Antibody Fv substitutions against a bacterial VOC family protein

On this bacterial VOC family protein, the Fv covers a largely nonpolar helical patch, the neighbouring strands and their connecting loops. Acidic side chains sit among the hydrophobic ones, and several backbone groups are open to hydrogen bonding.

Target sequence: MAHLVTSIAHIGIRVHDLTRAEAFYALLGFEHVMGPVGPEPVAIISHPAGIEINLVLNAPAADTPNVLMDVPVKKPGITHFALRVTDLEAVQALLEGAGVTVTEGPINFPNGGRAFFVRDPDGNVVELNWAPKAAS

Starting Fv: VH: EVQLVQSGAEVKKPGASVKVSCKASGYTFTVRFMHWVRQAPGQGLEWIGYISPGSGLAFYRRKFQGRVTMTADTSTSTVYMELSSLRSEDTAVYYCARLFSSPDGHSYWGQGTLVTVSS VL: DVQVTQSPSSLSASVGDRVTITCRSSQSLLDPNFGSVLSWYLHKPGKAPQLLIYEVSNRASGVPDRFSGSGSGTDFTLTISSLQPEDFATYYCQQRVYFPTTFGQGTKVEIK

In silico complex, binder last:
């Protein structure tokens, strides 16, 4: 029973434009693997560390606020996902050098962990997260 | 029109390094990875690694880890692959390539750069 | 690393022949929801490799319809329905589901 769930298979996010979304996630090391396929349609990108994202390509053309994070009514839902990084300052410099704005943080956690947040081009919230090994 | 234009042939001695360039045009340089693939005489295609040009992050096949460095210059839309500690078995034609072309179903390859390693 | 192995390593054929090349992956290339991913390339001496087939069965732009791909999971096939003079080349399969991406060892198609 303890082995019925073994890992995260993927994270699904809705985006409008495949090229724009792939360019953003390529900054973090994600490469196109498959698609677009199916009725949504969906493209799959992956990172060499074994992380998979499903880009669901049916978002509206116009840039819209994040339906959970940028609206006055707070509804249940997935607000963000986090990517563990080995060097938070290096990733921040890399993203800022490519024109990506830090939208929140850096935040310092009581256990010595640190994180900051950015938006992908469609307003999905991405956390970059560093943790000291002693905190795990 | 997408084009990948590579630097010219090189002759090197064992132990030296070589740096091959690949200039891209006809698309937004930062939106796709650039792959490097080689073919030694009488051998098949061998994947070396890729670089994200917008971030400079590069990922290498383990065989080449420690000997290969890929860099990108966004101001000139050029990727470089440097291979150090050359051996005779590194003699090959080296290609830069955009291997995955979504959604249009194309791949784009440079013309190839012959690197000869000989005493 | 995930290996892809081609069969045969070489073959001799005449213009007009039907040619079949197989590619076997050491691990499944199947996404349970979206299908399998495998590419086929053609390579002639002195020229850059050319994408023929992507995502198992989709012909790349400008590729003649005599080229077809099929398969799922671990077993894949490239078929040339009627071999033409320009089809004498070495053919490679490639998986890119798993890091690192890998090419098959190649299948050389020679004129008989």
């Amino acid at each position: 029973m303890a082995h019925l769930v073994t890992s995260i298979a993927h994270i699904g996010i809705r985006v409008h434009d495949l090229t724009r979304a792939e360019a953003f996630y390529a900054l973090l090391g994600f490469e196109h693997v498959m698609g677009p396929v199916g009725p949504e349609p969906v493209a799959i990108i992956s990172h060499p560390a074994g992380i998979e994202i499903n880009l669901v390509l049916n978002a509206p053309a116009a840039d819209t606020p994040n339906v959970l994070m940028d609206v006055p009514v707070k509804k249940p839902g997935i607000t963000h996902f986090a990517l563990r990084v080995t060097d938070l300052e290096a990733v921040q410099a890399l993203l800022e050098g490519a024109g990506v704005t830090v939208t929140e943080g850096p935040i310092n956690f009581p256990n010595g962990g640190r994180a900051f947040f950015v938006r992908d081009p469609d307003g999905n919230v991405v956390e970059l997260n560093w943790a000291p090994k002693a905190a795990s | 029109e997408v084009q990948l234009v590579q630097s010219g042939a090189e002759v090197k001695k064992p132990g030296a390094s070589v740096k091959v360039s690949c200039k891209a045009s006809g698309y937004t340089f930062t939106v796709r990875f650039m792959h490097w693939v080689r073919q030694a005489p009488g051998q098949g295609l061998e994947w070396i690694g890729y670089i994200s040009p917008g971030s400079g992050l590069a990922f290498y096949r383990r065989k080449f880890q420690g000997r290969v460095t890929m860099t990108a210059d966004t101001s000139t839309s050029t990727v470089y692959m440097e291979l150090s500690s050359l051996r005779s078995e590194d003699t090959a034609v080296y290609y830069c390539a955009r291997l995955f072309s979504s959604p249009d179903g194309h791949s784009y390859w440079g013309q190839g750069t012959l690197v000869t390693v000989s005493s | 690393d995930v290996q892809v192995t081609q069969s045969p390593s070489s073959l001799s054929a005449s213009v007009g022949d039907r040619v079949t090349i197989t590619c076997r992956s050491s691990q499944s290339l199947l996404d349970p929801n979206f299908g399998s991913v495998l590419s086929w390339y053609l390579h002639k001496p002195g020229k850059a490799p050319q994408l023929l087939i992507y995502e198992v069965s989709n012909r790349a732009s400008g590729v003649p319809d005599r080229f077809s791909g099929s398969g799922s999971g671990t077993d894949f096939t490239l078929t040339i329905s009627s071999l033409q003079p320009e089809d004498f080349a070495t053919y490679y399969c490639q998986q890119r589901v798993y890091f690192p991406t890998t090419f098959g060892q190649g299948t050389k198609v020679e004129i008989k």

All structures are predictions, and every outcome is computed from them rather than measured. HC and LC mark the binder's heavy and light chains, and residues without either label belong to the target. Numbering runs sequentially along each chain. Each mutant is built on and compared with the incumbent, the best design so far.

1. HC L57W with LC R96F underperforms the starting Fv in silico. In the incumbent, HC Leu57 in CDR-H2 rests against Leu28 and Leu94, while LC Arg96 in CDR-L3 hydrogen-bonds to the backbone of His32 and Val33. The mutant cannot be placed reliably. Tryptophan may crowd the leucine patch, and a phenylalanine side chain cannot donate hydrogen bonds.

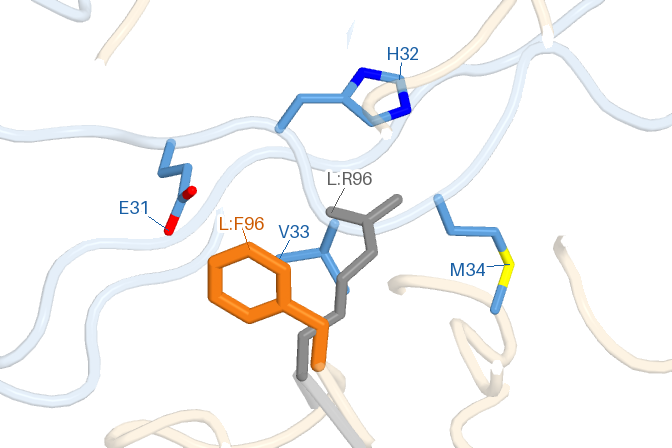
LC R96F, overlaid on the incumbent's pose near target Glu31, His32, Val33 and Met34, with the old side chain gray, the new one orange and target residues blue. These views use one predicted model apiece and draw its polar contacts as dashes; the text goes by what most predictions agree on, which may be fewer bonds.

2. The mutant carrying HC S55G and LC S36G also underperforms. HC Ser55 in CDR-H2 hydrogen-bonds to the Leu27 backbone and touches Leu27 and Leu94, whereas LC Ser36 in CDR-L1 only grazes Met34. No dependable complex emerges, perhaps because the glycines remove a useful hydroxyl and loosen both loops.

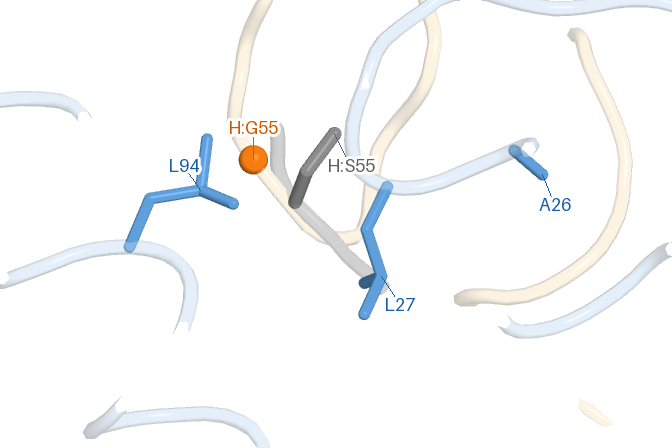
HC S55G beside target Ala26, Leu27 and Leu94.

3. Together, HC G54A, HC F59T and HC S102G underperform in silico. In CDR-H2, HC Gly54 skims Leu27 and HC Phe59 covers Gly29, His47 and Pro48. In CDR-H3, HC Ser102 meets His32 and hydrogen-bonds to the Gly35 backbone. Losing the aromatic ring is a plausible cost, but the mutant's pose is too uncertain to confirm it.

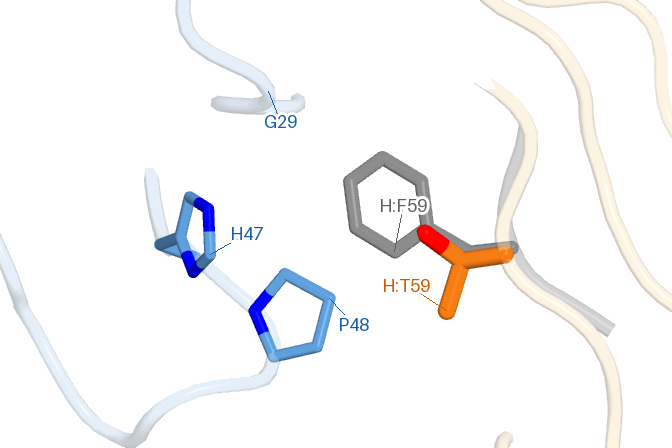
HC F59T with target Gly29, His47 and Pro48.

4. HC H35K, HC F100Y and LC D31F outperform the incumbent by a wide margin in silico, and all are carried forward. HC Lys35 in CDR-H1 turns a hydrogen bond with Glu31 into a salt bridge. In CDR-L1, LC Asp31 holds a negative charge near Glu52, whereas phenylalanine lies against Val33, Met34, Ile44 and Glu52. Better charge matching and added nonpolar burial probably both help. HC Tyr100 in CDR-H3 gives up a faint contact with His32, and HC Tyr50 leaves Glu31.

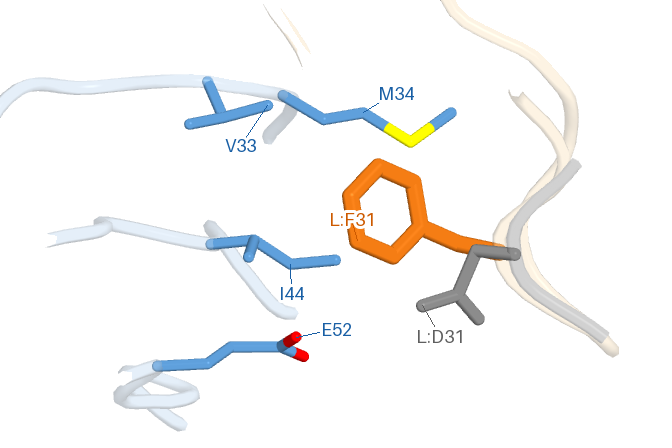
LC D31F among target Val33, Met34, Ile44 and Glu52.

5. With LC F31M and LC V97F, the mutant heavily underperforms the new incumbent. Flexible methionine replaces the ring covering Val33, Met34, Ile44 and Glu52, and a bulky ring enters CDR-L3 where LC Val97 just reaches Val33. Either could spoil the fit on these strands, though there is no trustworthy pose to inspect.

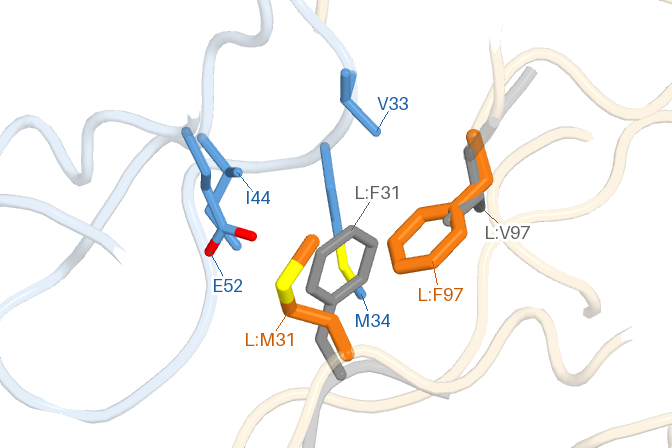
LC F31M and LC V97F near target Val33, Met34, Ile44 and Glu52.

6. Pairing LC F31W with LC E55Y underperforms by a large margin. Tryptophan may be too large for the site LC Phe31 occupies, and tyrosine may disrupt the hydrogen bond between LC Glu55 in CDR-L2 and the Gly35 backbone. Both ideas are tentative because the mutant's placement is unresolved.

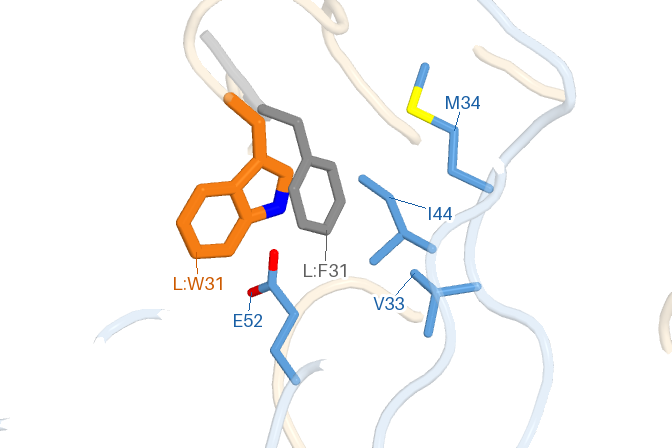
LC F31W superposed on the incumbent's pose, with target Val33, Met34, Ile44 and Glu52.

7. HC K35R plus HC S102I underperforms sharply in silico. Arginine keeps the salt bridge to Glu31, and isoleucine presses against His32, Gly35 and Pro36, which the serine only brushes in this incumbent. These contacts do not explain the drop.

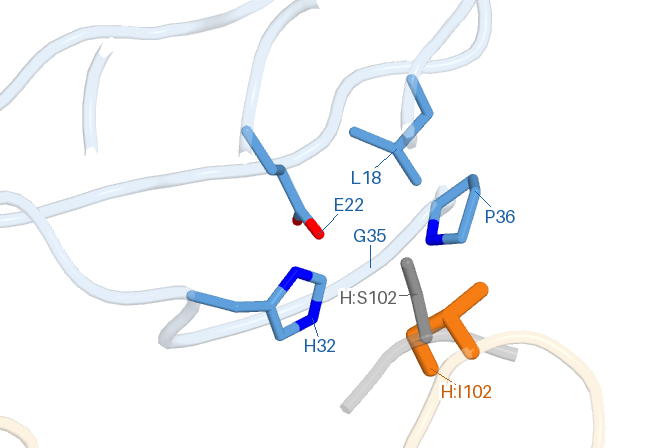
HC S102I alongside target His32, Gly35 and Pro36.

8. The combination of HC S102G and LC V97R outperforms in silico and becomes the incumbent. LC Arg97 trades valine's marginal contact with Val33 for a salt bridge to Glu52, while HC Gly102, like the serine, stays in light contact with His32 and Gly35. The new charge pair is the likelier source of the gain, although neither substitution is tested alone.

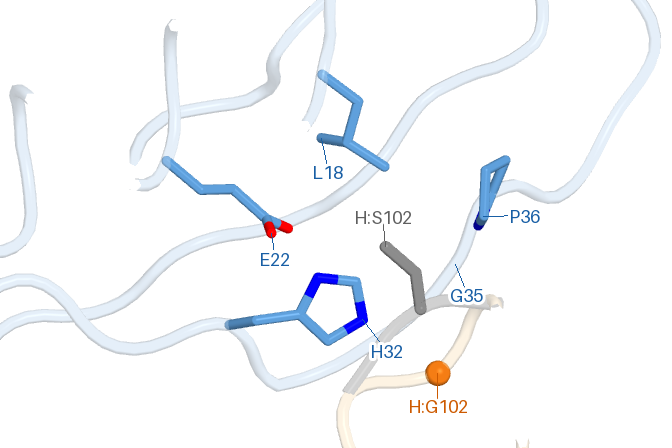
HC S102G near target Leu18, His32, Gly35 and Pro36.

9. HC F33V with LC E55D outperforms the incumbent, and both substitutions are kept. In CDR-H1, HC Phe33 spans Ala26, Gly29, Phe30 and Glu31, but valine touches only Glu31. HC Tyr50 now hydrogen-bonds to the Gly29 backbone and leans on Glu31 and Pro48, possibly using the vacated space. LC Asp55 keeps the glutamate's contact with Met34 but lacks its bond to Gly35. The gain comes even though LC Phe31 and LC Phe34 leave Met34 and LC Arg96 loses a salt bridge with Glu31.

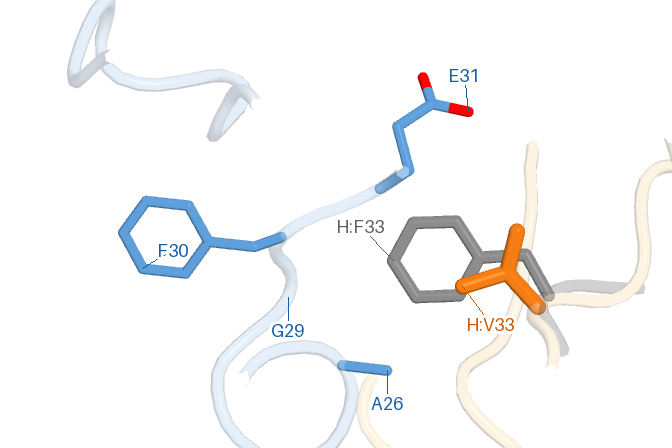
HC F33V facing target Ala26, Gly29, Phe30 and Glu31.

10. A mutant with HC S52F, LC R97A and LC F99L greatly underperforms in silico. In the incumbent, HC Ser52 in CDR-H2 hydrogen-bonds to the Ala26 backbone, LC Arg97 pairs with Glu52, and LC Phe99 in CDR-L3 sits on Pro48. The new complex is uncertain, but alanine cannot keep the salt bridge, and a ring may not fit so close to the helix.

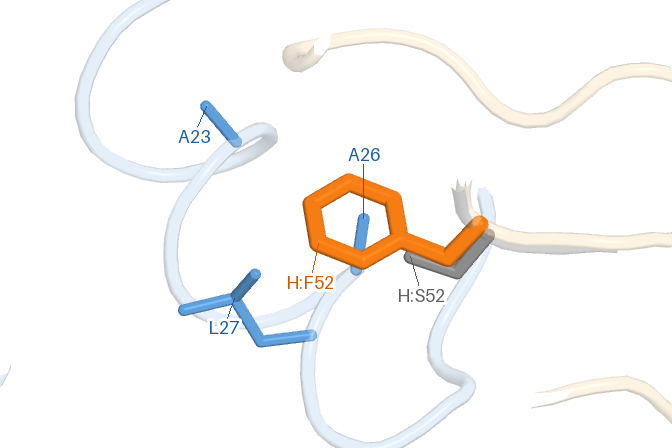
HC S52F laid over the incumbent's pose, with target Ala23, Ala26 and Leu27.

11. LC F34Y and LC R97E together underperform by a wide margin. LC Tyr34 in CDR-L1 retains phenylalanine's contacts with Val37, Val42 and Ile44 and adds Gly38. LC Glu97 loses the Glu52 salt bridge and finds no stable partner, making charge reversal the likely cost. LC Phe31 also slips off Val33 and Ile44, and new contacts elsewhere, at His32 and Met34, apparently fail to compensate.

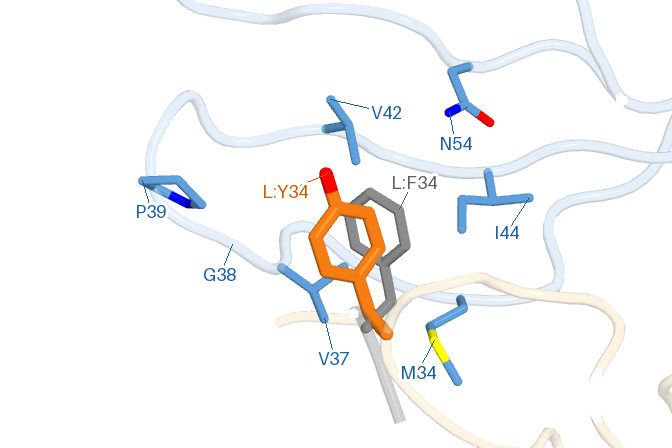
LC F34Y beside target Val37, Gly38, Val42 and Ile44.

12. Introducing HC R32Y and HC S55V gives a mutant that strongly underperforms in silico. HC Arg32 in CDR-H1 forms a salt bridge with Glu22, whereas tyrosine makes no lasting contact. HC Val55 still touches Leu27 and Leu94 but lacks serine's backbone hydrogen bond, and HC Leu57 parts from Leu94. The lost polar interactions probably matter most.

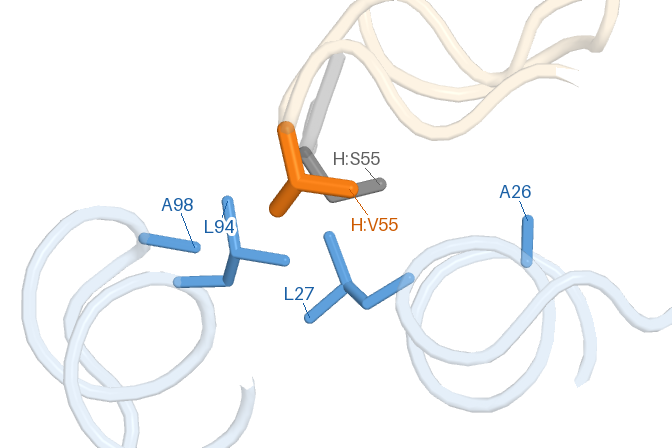
HC S55V with target Ala26, Leu27, Leu94 and Ala98.

13. HC S52L, HC F59T and the reversion LC D55E underperform severely. Leucine loses the hydrogen bond to Ala26 and merely grazes the target, while threonine abandons Gly29, His47 and Pro48. HC Tyr50 and HC Ser55 lose their backbone hydrogen bonds too, suggesting that CDR-H2 is unseated. LC Glu55 regains its bond to Gly35, and LC Phe31 and LC Phe34 return to Met34, without rescuing the mutant.

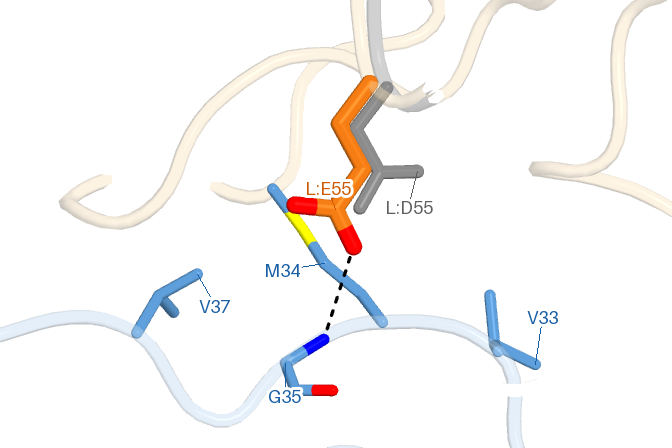
LC D55E near target Val33, Met34, Gly35 and Val37.

14. With HC S55K, LC R96K and LC F99L, the design underperforms the incumbent by far in silico. HC Lys55 loses serine's hold on Leu27 and scarcely reaches Leu94. LC Lys96 keeps the hydrogen bond to the His32 backbone but not to Val33, plausibly because lysine lacks arginine's forked donor group. LC Leu99 extends its contacts from Pro48 to Glu31, Ser46 and His47, which does not appear to offset those losses.

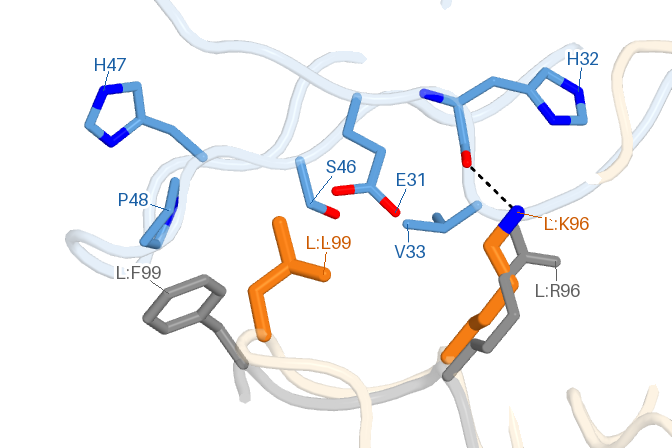
LC F99L and LC R96K with target Glu31, His32, Val33, Ser46, His47 and Pro48.

The best design overall is mutant 9, which far outperforms the start in silico. It carries HC F33V, HC H35K, HC F100Y, HC S102G, LC D31F, LC E55D and LC V97R, and its interface is predicted with confidence.

Final Fv: VH: EVQLVQSGAEVKKPGASVKVSCKASGYTFTVRVMKWVRQAPGQGLEWIGYISPGSGLAFYRRKFQGRVTMTADTSTSTVYMELSSLRSEDTAVYYCARLYSGPDGHSYWGQGTLVTVSS VL: DVQVTQSPSSLSASVGDRVTITCRSSQSLLFPNFGSVLSWYLHKPGKAPQLLIYDVSNRASGVPDRFSGSGSGTDFTLTISSLQPEDFATYYCQQRRYFPTTFGQGTKVEIK

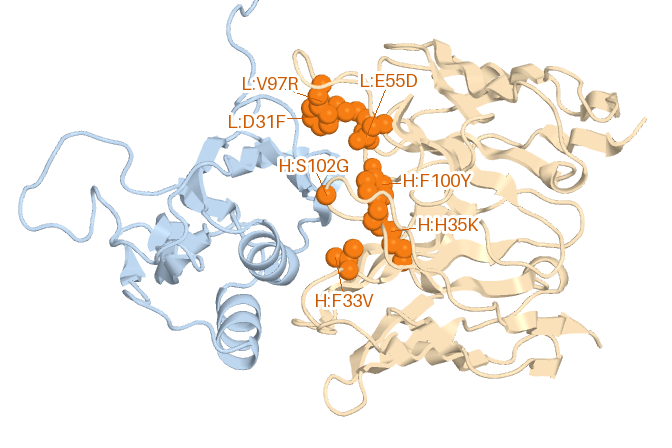
The whole final complex, with the target pale blue, the binder pale orange and side chains that differ from the start as orange spheres.

The predictions favor a binder that meets the target's glutamates with positive charge: HC Arg32 at Glu22, HC Lys35 at Glu31 and LC Arg97 at Glu52. They also favor hydrogen bonds to the target's backbone, from small serines at HC 52 and 55, tyrosine at HC 50 and arginine at LC 96.

Nonpolar side chains carry much of the remaining modelled interface. LC Phe31 and LC Phe34 cover the patch around Ile44, HC Leu57 meets Leu28 and Leu94, and HC Phe59 and LC Phe99 share Pro48. Small residues are compatible with HC 33 and 102.

Because substitutions come in groups, the cautions are inferences. The predictions argue against acidic residues near Glu52, larger side chains in place of the CDR-H2 serines, and replacing the phenylalanines at HC 59 and LC 31. Extra contact alone is a poor guide to predicted binding on this surface, especially when a salt bridge or backbone hydrogen bond is lost along the way.